# Editing a minibinder against a Nonomuraea MarR family regulator

The starting design was an 87-residue minibinder with three helices and a long N-terminal loop. Its target was a MarR family winged helix-turn-helix transcriptional regulator from an unclassified Nonomuraea.

Target sequence: MDDSAWHIEEASLVLVEATLDAMAALGDLSVPRLRVLLAVDRHGPMNLRSLAGRLDMSLSAAGRVVDRLDTAGLLSRAPAAHSRREIRITTTPAGREVLERLRAARRQRIGQALEKLAPDDHATLVRVLRRLTEAADS

Starting binder: SEESDESDFFFDLRRVERILRKILRRLVRSGDDDDDDDVESARRALSNFRSFVDALQSIYYRQLDSGNDDSEDFNEALREVVRRHRR

Structure prediction before any mutation:
């Protein structure tokens, strides 16, 4: 009996739970704030319209989330180097630190689950996850 | 190229849904008698996962539409969805 789909579903729920638990441990973080912070950190400086488009958010919702992150010191707004009317949103050192803490907390929770696996299972999981990522992107 | 954002929480879940669909299609094409149980298992996993993603997205869009960025209540609602869908 091939239970691959069942195991993939359960593993996905475990990973979502690890992310939500890590967010709770850091406090003061929501899924909208996390999505915006990650997008700006990964893709570099961008304007609000580009950010809203990437995340399929309304301009007003994206603006509210950016305002909250700016007030918290996790993002900043600055004029573009070659256009003073173009505002670019960037991550701050504090914003990058929050993301590093989130990743560490999530790794810790996932690592605790992984410690219960035999070494051969660890190697198999990494190999399958690599193939799943490649298959989903193709 | 297709727009892809690895930071997108819900895009990663859509990717898993696509993988589950590919598994189901593979099992249906094989047509083996033992595969009937595997097809049923895969179909149930896909159905449960869609319900899970739909529930998470509903809470997320409710948060965006409310204009309320208080993370505490919404984060707990998201965790409750996980608890309800875990086996």
């Amino acid at each position: 009996m091939d239970d691959s789909a069942w195991h993939i579903e359960e593993a996905s729920l475990v990973l979502v739970e690890a992310t939500l638990d890590a967010m709770a441990a850091l406090g003061d973080l929501s899924v909208p704030r996390l999505r915006v912070l990650l997008a700006v950190d990964r893709h570099g400086p961008m304007n609000l319209r580009s950010l809203a488009g990437r995340l399929d958010m309304s301009l007003s919702a994206a603006g509210r989330v950016v305002d909250r992150l700016d007030t918290a010191g996790l993002l900043s707004r600055a004029p573009a180097a070659h256009s003073r009317r173009e505002i670019r949103i960037t991550t701050t050192p504090a914003g990058r630190e929050v993301l590093e803490r989130l990743r560490a907390a999530r790794r810790q929770r996932i690592g605790q689950a992984l410690e219960k696996l035999a070494p051969d299972d660890h190697a198999t999981l990494v190999r399958v996850l690599r193939r799943l990522t490649e298959a989903a992107d193709s | 190229s297709e727009e892809s954002d690895e930071s997108d929480f819900f895009f990663d879940l859509r990717r898993v849904e696509r993988i589950l669909r590919k598994i189901l299609r593979r099992l249906v094409r094989s047509g083996d008698d033992d595969d009937d149980d595997d097809v049923e298992s895969a179909r149930r996993a896909l159905s449960n996962f869609r319900s899970f993603v739909d529930a998470l997205q509903s809470i997320y869009y409710r948060q965006l539409d409310s204009g309320n960025d208080d993370s505490e209540d919404f984060n707990e609602a998201l965790r409750e969805v996980v608890r309800r869908h875990r086996r």

All three binder helices touched the target's first helix, along a stretch from A5 to L20. The binder's N-terminal loop and the end of its second helix met a neighbouring patch around target V31, P32 and R35.

None of these binders was made or tested: structures and binding effects alike were computed. Each trial edited the best design so far, called the reference, and edits were carried forward only if they improved on it.

## Trial 1: F52N and S71P

Introducing F52N and S71P sharply lowered the predicted affinity. In the binder's second helix, F52 had rested on target L13 and V16, whereas asparagine gave up that hydrophobic contact and hydrogen-bonded to target E9. In the third helix, proline kept serine's contact with target S30 and added D28 and R33. Either the lost ring or proline's backbone constraint could have been responsible.

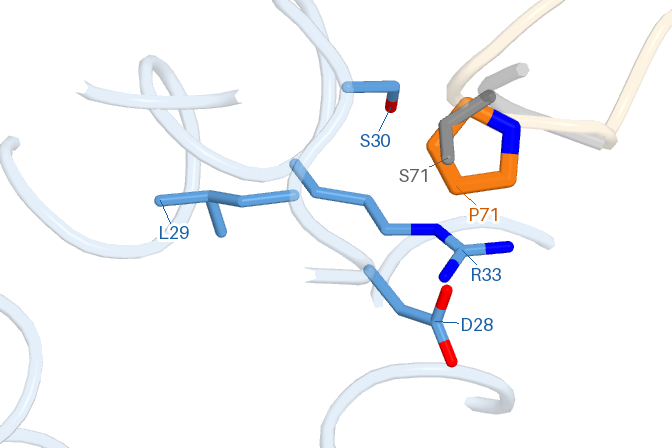
Binder edit S71P beside target D28, L29, S30 and R33, with the old side chain gray, the new one orange and target residues blue. These views use one predicted model apiece and draw its polar contacts as dashes; the text goes by what most predictions agree on, which may be fewer bonds.

## Trial 2: Y60L

The Y60L variant was expected to bind far less tightly than the reference. Y60, late in the second helix, had lain against target V31, P32 and R35 and hydrogen-bonded to that arginine. Leucine retained only P32, and binder D8 also lost its salt bridge to R35. A shorter, purely hydrocarbon side chain seemed a poor partner for this charged spot.

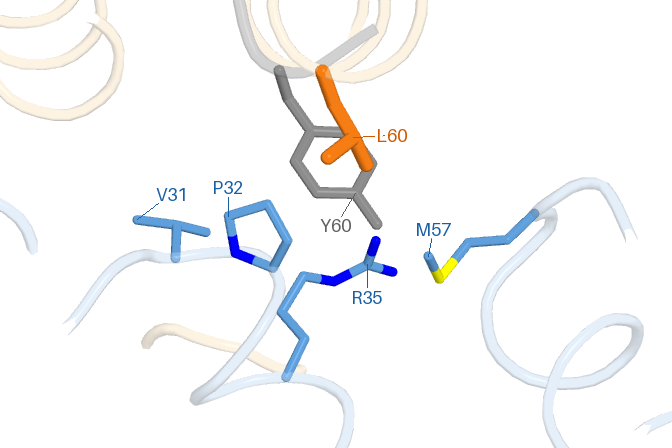
Binder edit Y60L with target V31, P32, R35 and M57.

## Trial 3: D5E and Y60E

With D5E and Y60E, predicted binding stayed about level, so the reference stood. The loop's D5 had hydrogen-bonded to target H43, while E5 found no lasting partner. E60 lost target V31 but still leaned on P32 and R35, replacing tyrosine's hydrogen bond with a salt bridge. Set beside Y60L, this suggested that a polar link to R35 mattered more than the ring, although D5E complicated the comparison.

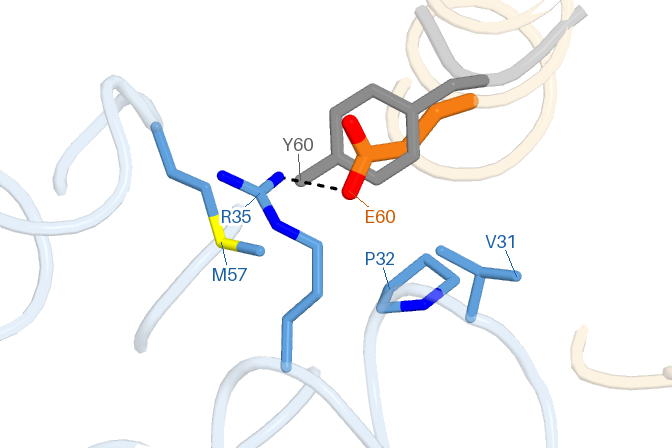
Binder edit Y60E with target V31, P32, R35 and M57.

## Trial 4: F52L

F52L gave a steep decline in predicted binding. Leucine still touched target L13 but no longer reached V16, and neighbouring binder F49 lost target E9. Hydrophobic character alone was apparently insufficient: phenylalanine's broad, flat ring may have covered this part of the target helix better than a smaller, branched side chain.

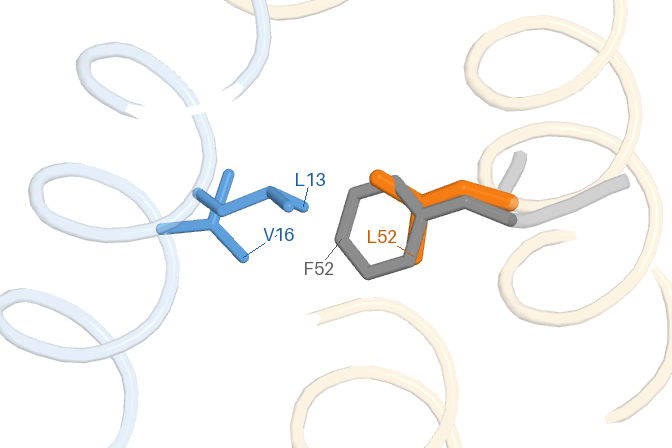
Binder edit F52L with target L13 and V16.

## Trial 5: F49S

Introducing F49S greatly reduced the computed affinity. One helical turn before position 52, F49 had spread across target E9, S12 and L13. Serine merely grazed E9, probably leaving a gap in the middle of the interface. A new salt bridge between binder R79 and target D21 did not make up the difference.

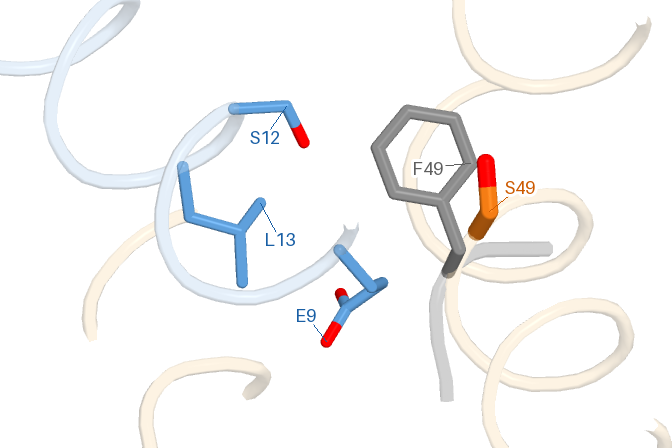
Binder edit F49S with target E9, S12 and L13.

## Trial 6: F52W

The F52W variant was predicted to bind much more weakly than the reference. Tryptophan kept phenylalanine's contacts with target L13 and V16 and added S12, so local contacts did not explain the result. Farther away, binder I23 lost target A5 and binder D38 lost target D2, hinting that the bulkier ring shifted how the binder sat.

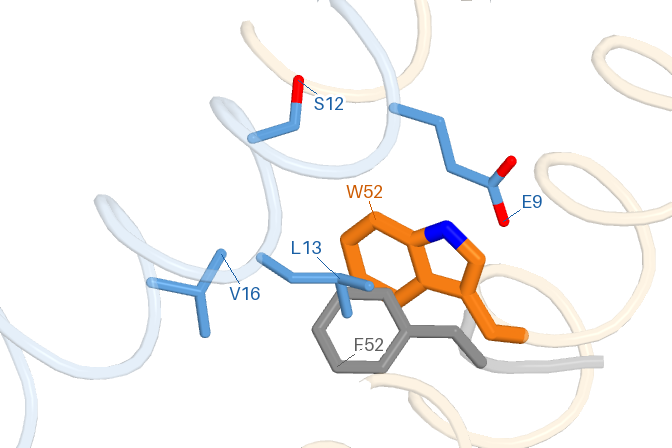
Binder edit F52W with target E9, S12, L13 and V16.

## Trial 7: D5E and L20F

Combining D5E and L20F was expected to weaken binding considerably. E5 again lacked the hydrogen bond to target H43. In the binder's first helix, L20 had nestled against target A5 and I8, but phenylalanine held only I8, and binder I23 also left A5. Since D5E had appeared in a tolerated pair, the larger ring was the likelier cause, though it was not tried alone.

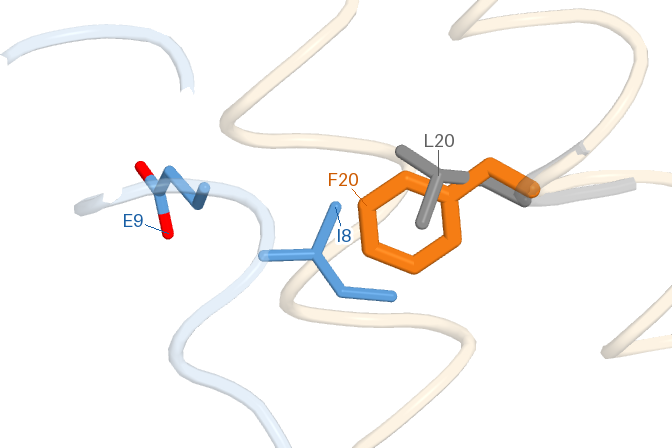
Binder edit L20F with target I8 and E9, the old binder laid onto the new pose.

## Trial 8: F9M and Y60N

F9M with Y60N produced a large drop in predicted binding, and the complex could not be modelled reliably. The loop's F9 had contacted target V16, V31 and R35, while Y60 had approached V31 and R35 from the second helix. Removing both rings may have undermined that shared patch, but without a dependable pose the new contacts were unknown.

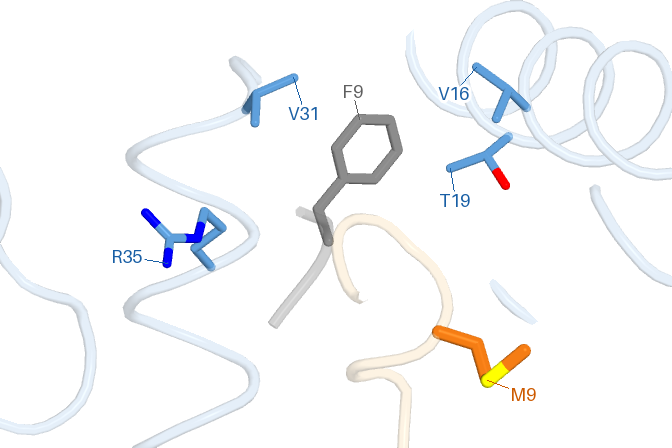
Binder edit F9M with target V16, T19, V31 and R35, the variant laid onto the earlier design's pose.

## Trial 9: E6A and N48S

Introducing E6A and N48S lowered the predicted affinity. Alanine in the loop could not maintain E6's salt bridge to target R42. In the second helix, serine preserved N48's hydrogen bond to target E9 but lost the accompanying packing, and binder F49 slipped off target L13. Both side chains had shrunk, and their effects could not be separated.

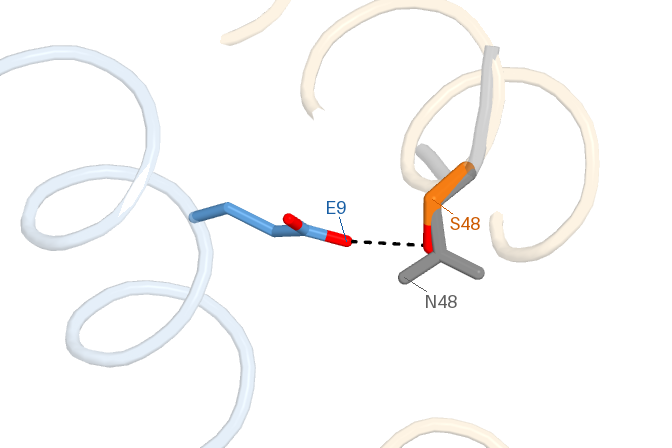
Binder edit N48S with target E9.

## Trial 10: F52Y

The F52Y variant was expected to bind far less tightly than the reference. Tyrosine adds only a hydroxyl to phenylalanine, yet it lost target V16 and kept just L13, while binder D38 parted from target M1 and D2. Together with leucine and tryptophan, this pointed to a site particular about size and shape, perhaps also unwelcoming to a polar tip.

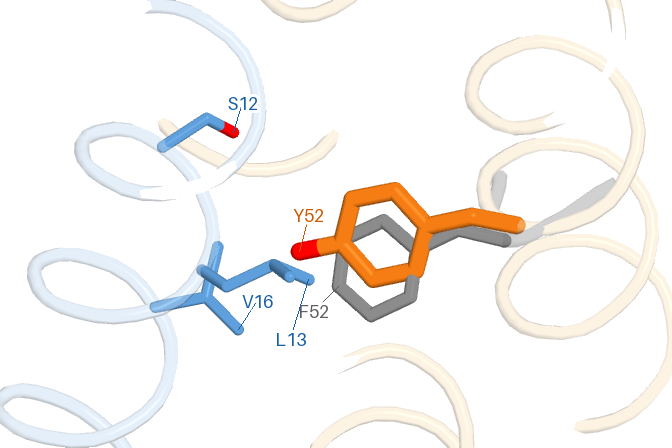
Binder edit F52Y with target S12, L13 and V16.

## Trial 11: R15I and A42I

With R15I and A42I, the model predicted much weaker binding. R15, in the first helix, had lain on target A136 and formed a salt bridge with D137, and isoleucine kept neither. Position 42, in the second helix, only brushed target A5 before and after. The lost charge pair was a plausible cause, though extra bulk at 42 might also have disturbed the binder.

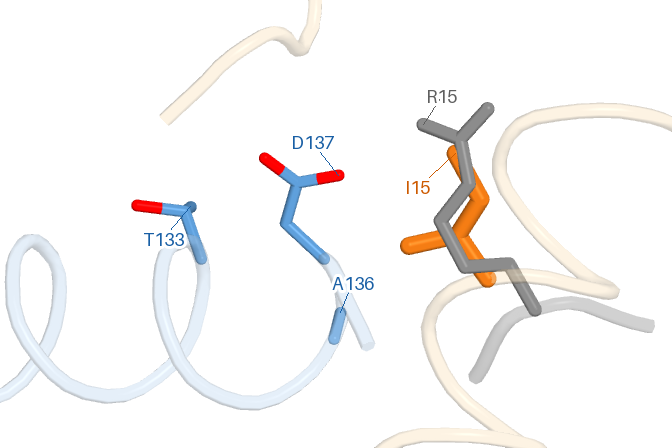
Binder edit R15I with target T133, A136 and D137.

## Trial 12: L27F and R87T

L27F with R87T brought a decline in predicted binding. L27, in the first helix, had scarcely reached target D2, and phenylalanine made no stable contact. At the binder's C terminus, R87 had rested against target W6, a contact that the shorter threonine lost. Binder D38 also let go of target M1 and D2. Either edit could have contributed.

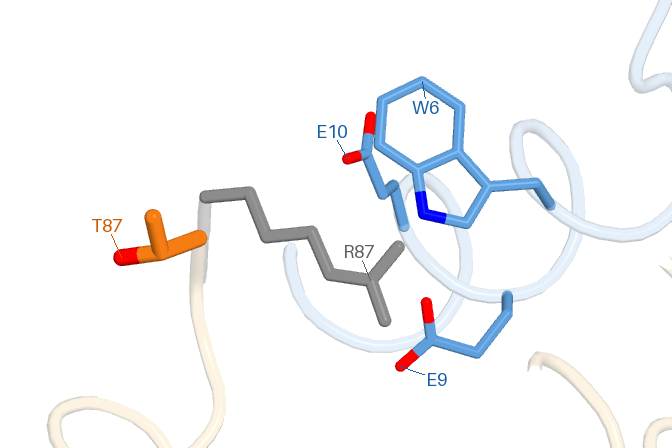
Binder edit R87T with target W6, E9 and E10.

## Trial 13: A42Y and F49G

Introducing A42Y and F49G cut the predicted affinity drastically and left no trustworthy pose. Tyrosine added bulk where alanine had just skimmed target A5. Glycine removed the ring that had covered target E9, S12 and L13, and it also tends to destabilize helices. The result agreed with F49S, although A42Y may have shared the blame.

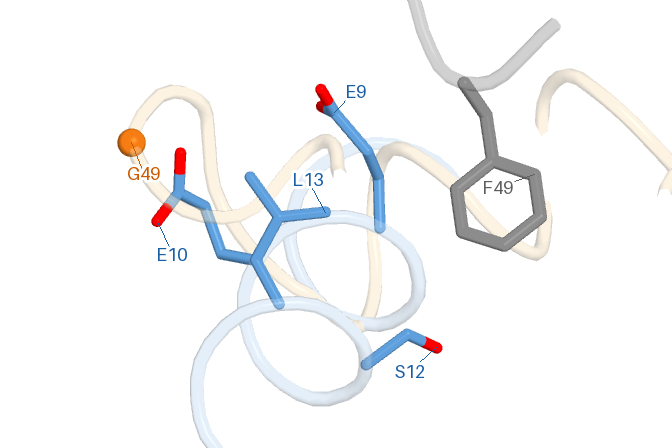
Binder edit F49G with target E9, E10, S12 and L13, the variant laid onto the earlier design's pose.

## Trial 14: S7L and F9I

The variant with S7L and F9I was predicted to bind more tightly, and it became the reference. Both edits lay in the N-terminal loop. S7 had touched target L38, and leucine extended that to L102 and R103. I9 kept phenylalanine's hold on target V16 and V31 while trading R35 for T19 and L20. The aliphatic pair seemed to fit this largely hydrophobic surface better, though neither edit could be credited alone.

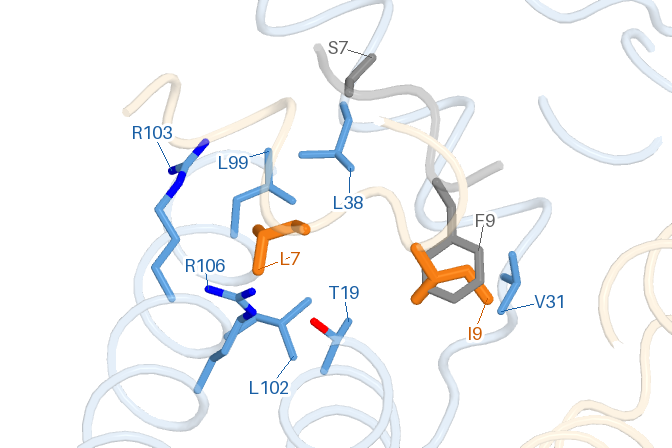
Binder edits F9I and S7L with target T19, V31, L38, L99, L102, R103 and R106.

## Trial 15: E6G

One would have expected the E6G variant to bind more tightly than the reference, and it was carried forward. By now E6 had no salt bridge to target R42 and only grazed T19 and R106. Glycine made similarly faint contact with target V31 and R35. The gains appeared nearby, where binder F10 settled on target V31 and binder F11 on target V16. Glycine's flexibility may have let the loop seat these rings.

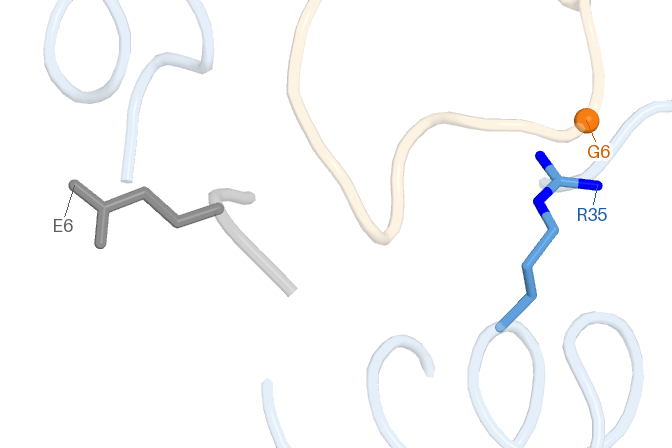
Binder edit E6G with target R35, the old binder laid onto the new pose.

## Trial 16: L20I

L20I brought essentially no shift in predicted binding and was not kept. Isoleucine retained leucine's contact with target I8 and exchanged A5 for E9, while binder I23 picked up target S4. This first-helix position seemed to accept a differently branched side chain of the same size, in contrast to the pair containing L20F.

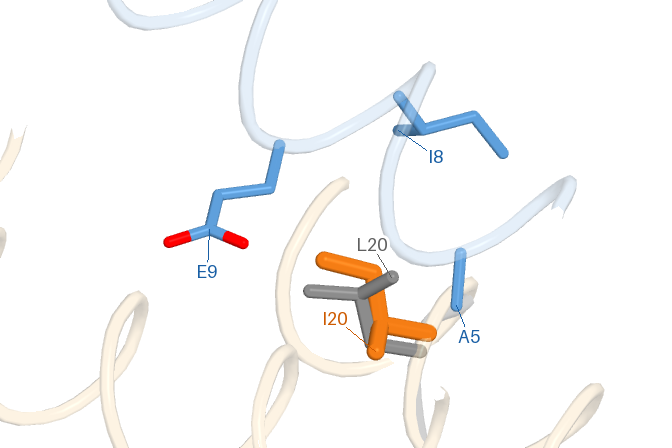
Binder edit L20I with target A5, I8 and E9.

## Trial 17: D38N and L78G

Introducing D38N and L78G lowered the predicted affinity steeply. D38, in the second helix, had touched target M1 and D2 and hydrogen-bonded to the D2 backbone, whereas asparagine hardly reached D2. In the third helix, glycine all but lost L78's contact with target L20. The binder's loop shifted too, with I9 leaving target L34, R35 and L38. Lost packing and a less stable helix were both plausible causes.

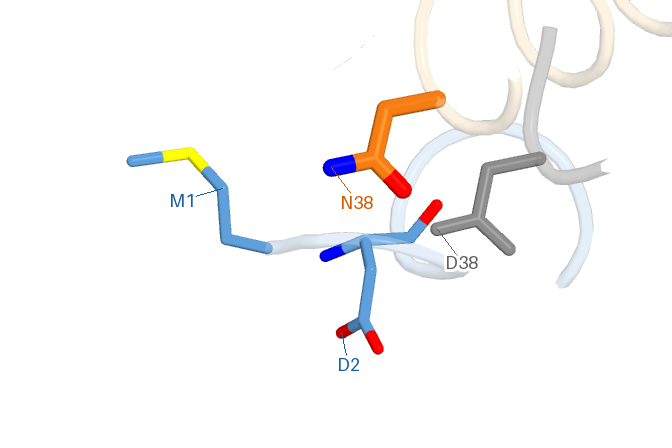
Binder edit D38N with target M1 and D2.

## The final design

The best design carried S7L, F9I and E6G. It had a confidently modelled interface and was predicted to bind far better than the start.

Final binder: SEESDGLDIFFDLRRVERILRKILRRLVRSGDDDDDDDVESARRALSNFRSFVDALQSIYYRQLDSGNDDSEDFNEALREVVRRHRR

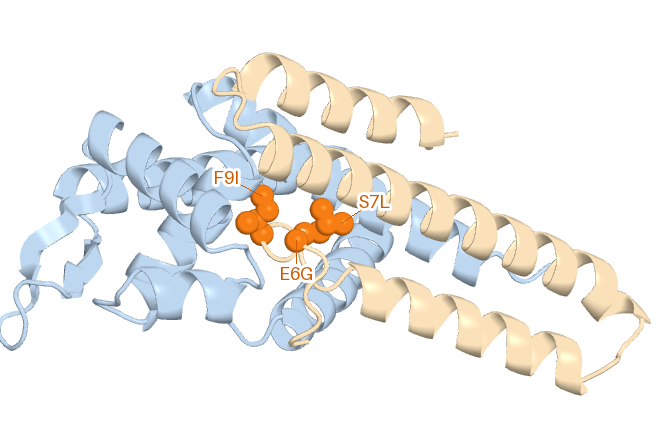
The whole final complex, with the target pale blue, the binder pale orange and the side chains that differ from the start as orange spheres.

## What this target wants from a binder

The predictions favored broad hydrophobic coverage of the target's first helix. Binder F49 covered target E9, S12 and L13, and binder F52 covered L13 and V16. They argued against shrinking F49 or replacing F52, even with another aromatic. At binder position 20, leucine or isoleucine suited target I8, while binder L78 supplied contact with target L20.

Beside target R35, the predictions favored a polar partner at binder position 60: tyrosine, or apparently glutamate, but not leucine. Variants that stripped contacts from binder R15, D38 or R87 also fared worse, though always with a second edit present.

The predicted gains came from the N-terminal loop, with glycine at 6 and aliphatic side chains at 7 and 9. In the final model, L7 no longer made a steady contact, but binder I9 sat among target V31, L34, R35 and L38, F10 covered target V16, T19, L20 and V31, and F11 lay on target S12, L15 and V16. Overall, the predictions favored preserving the helical contacts and giving the loop freedom to lay its hydrophobic side chains against the target.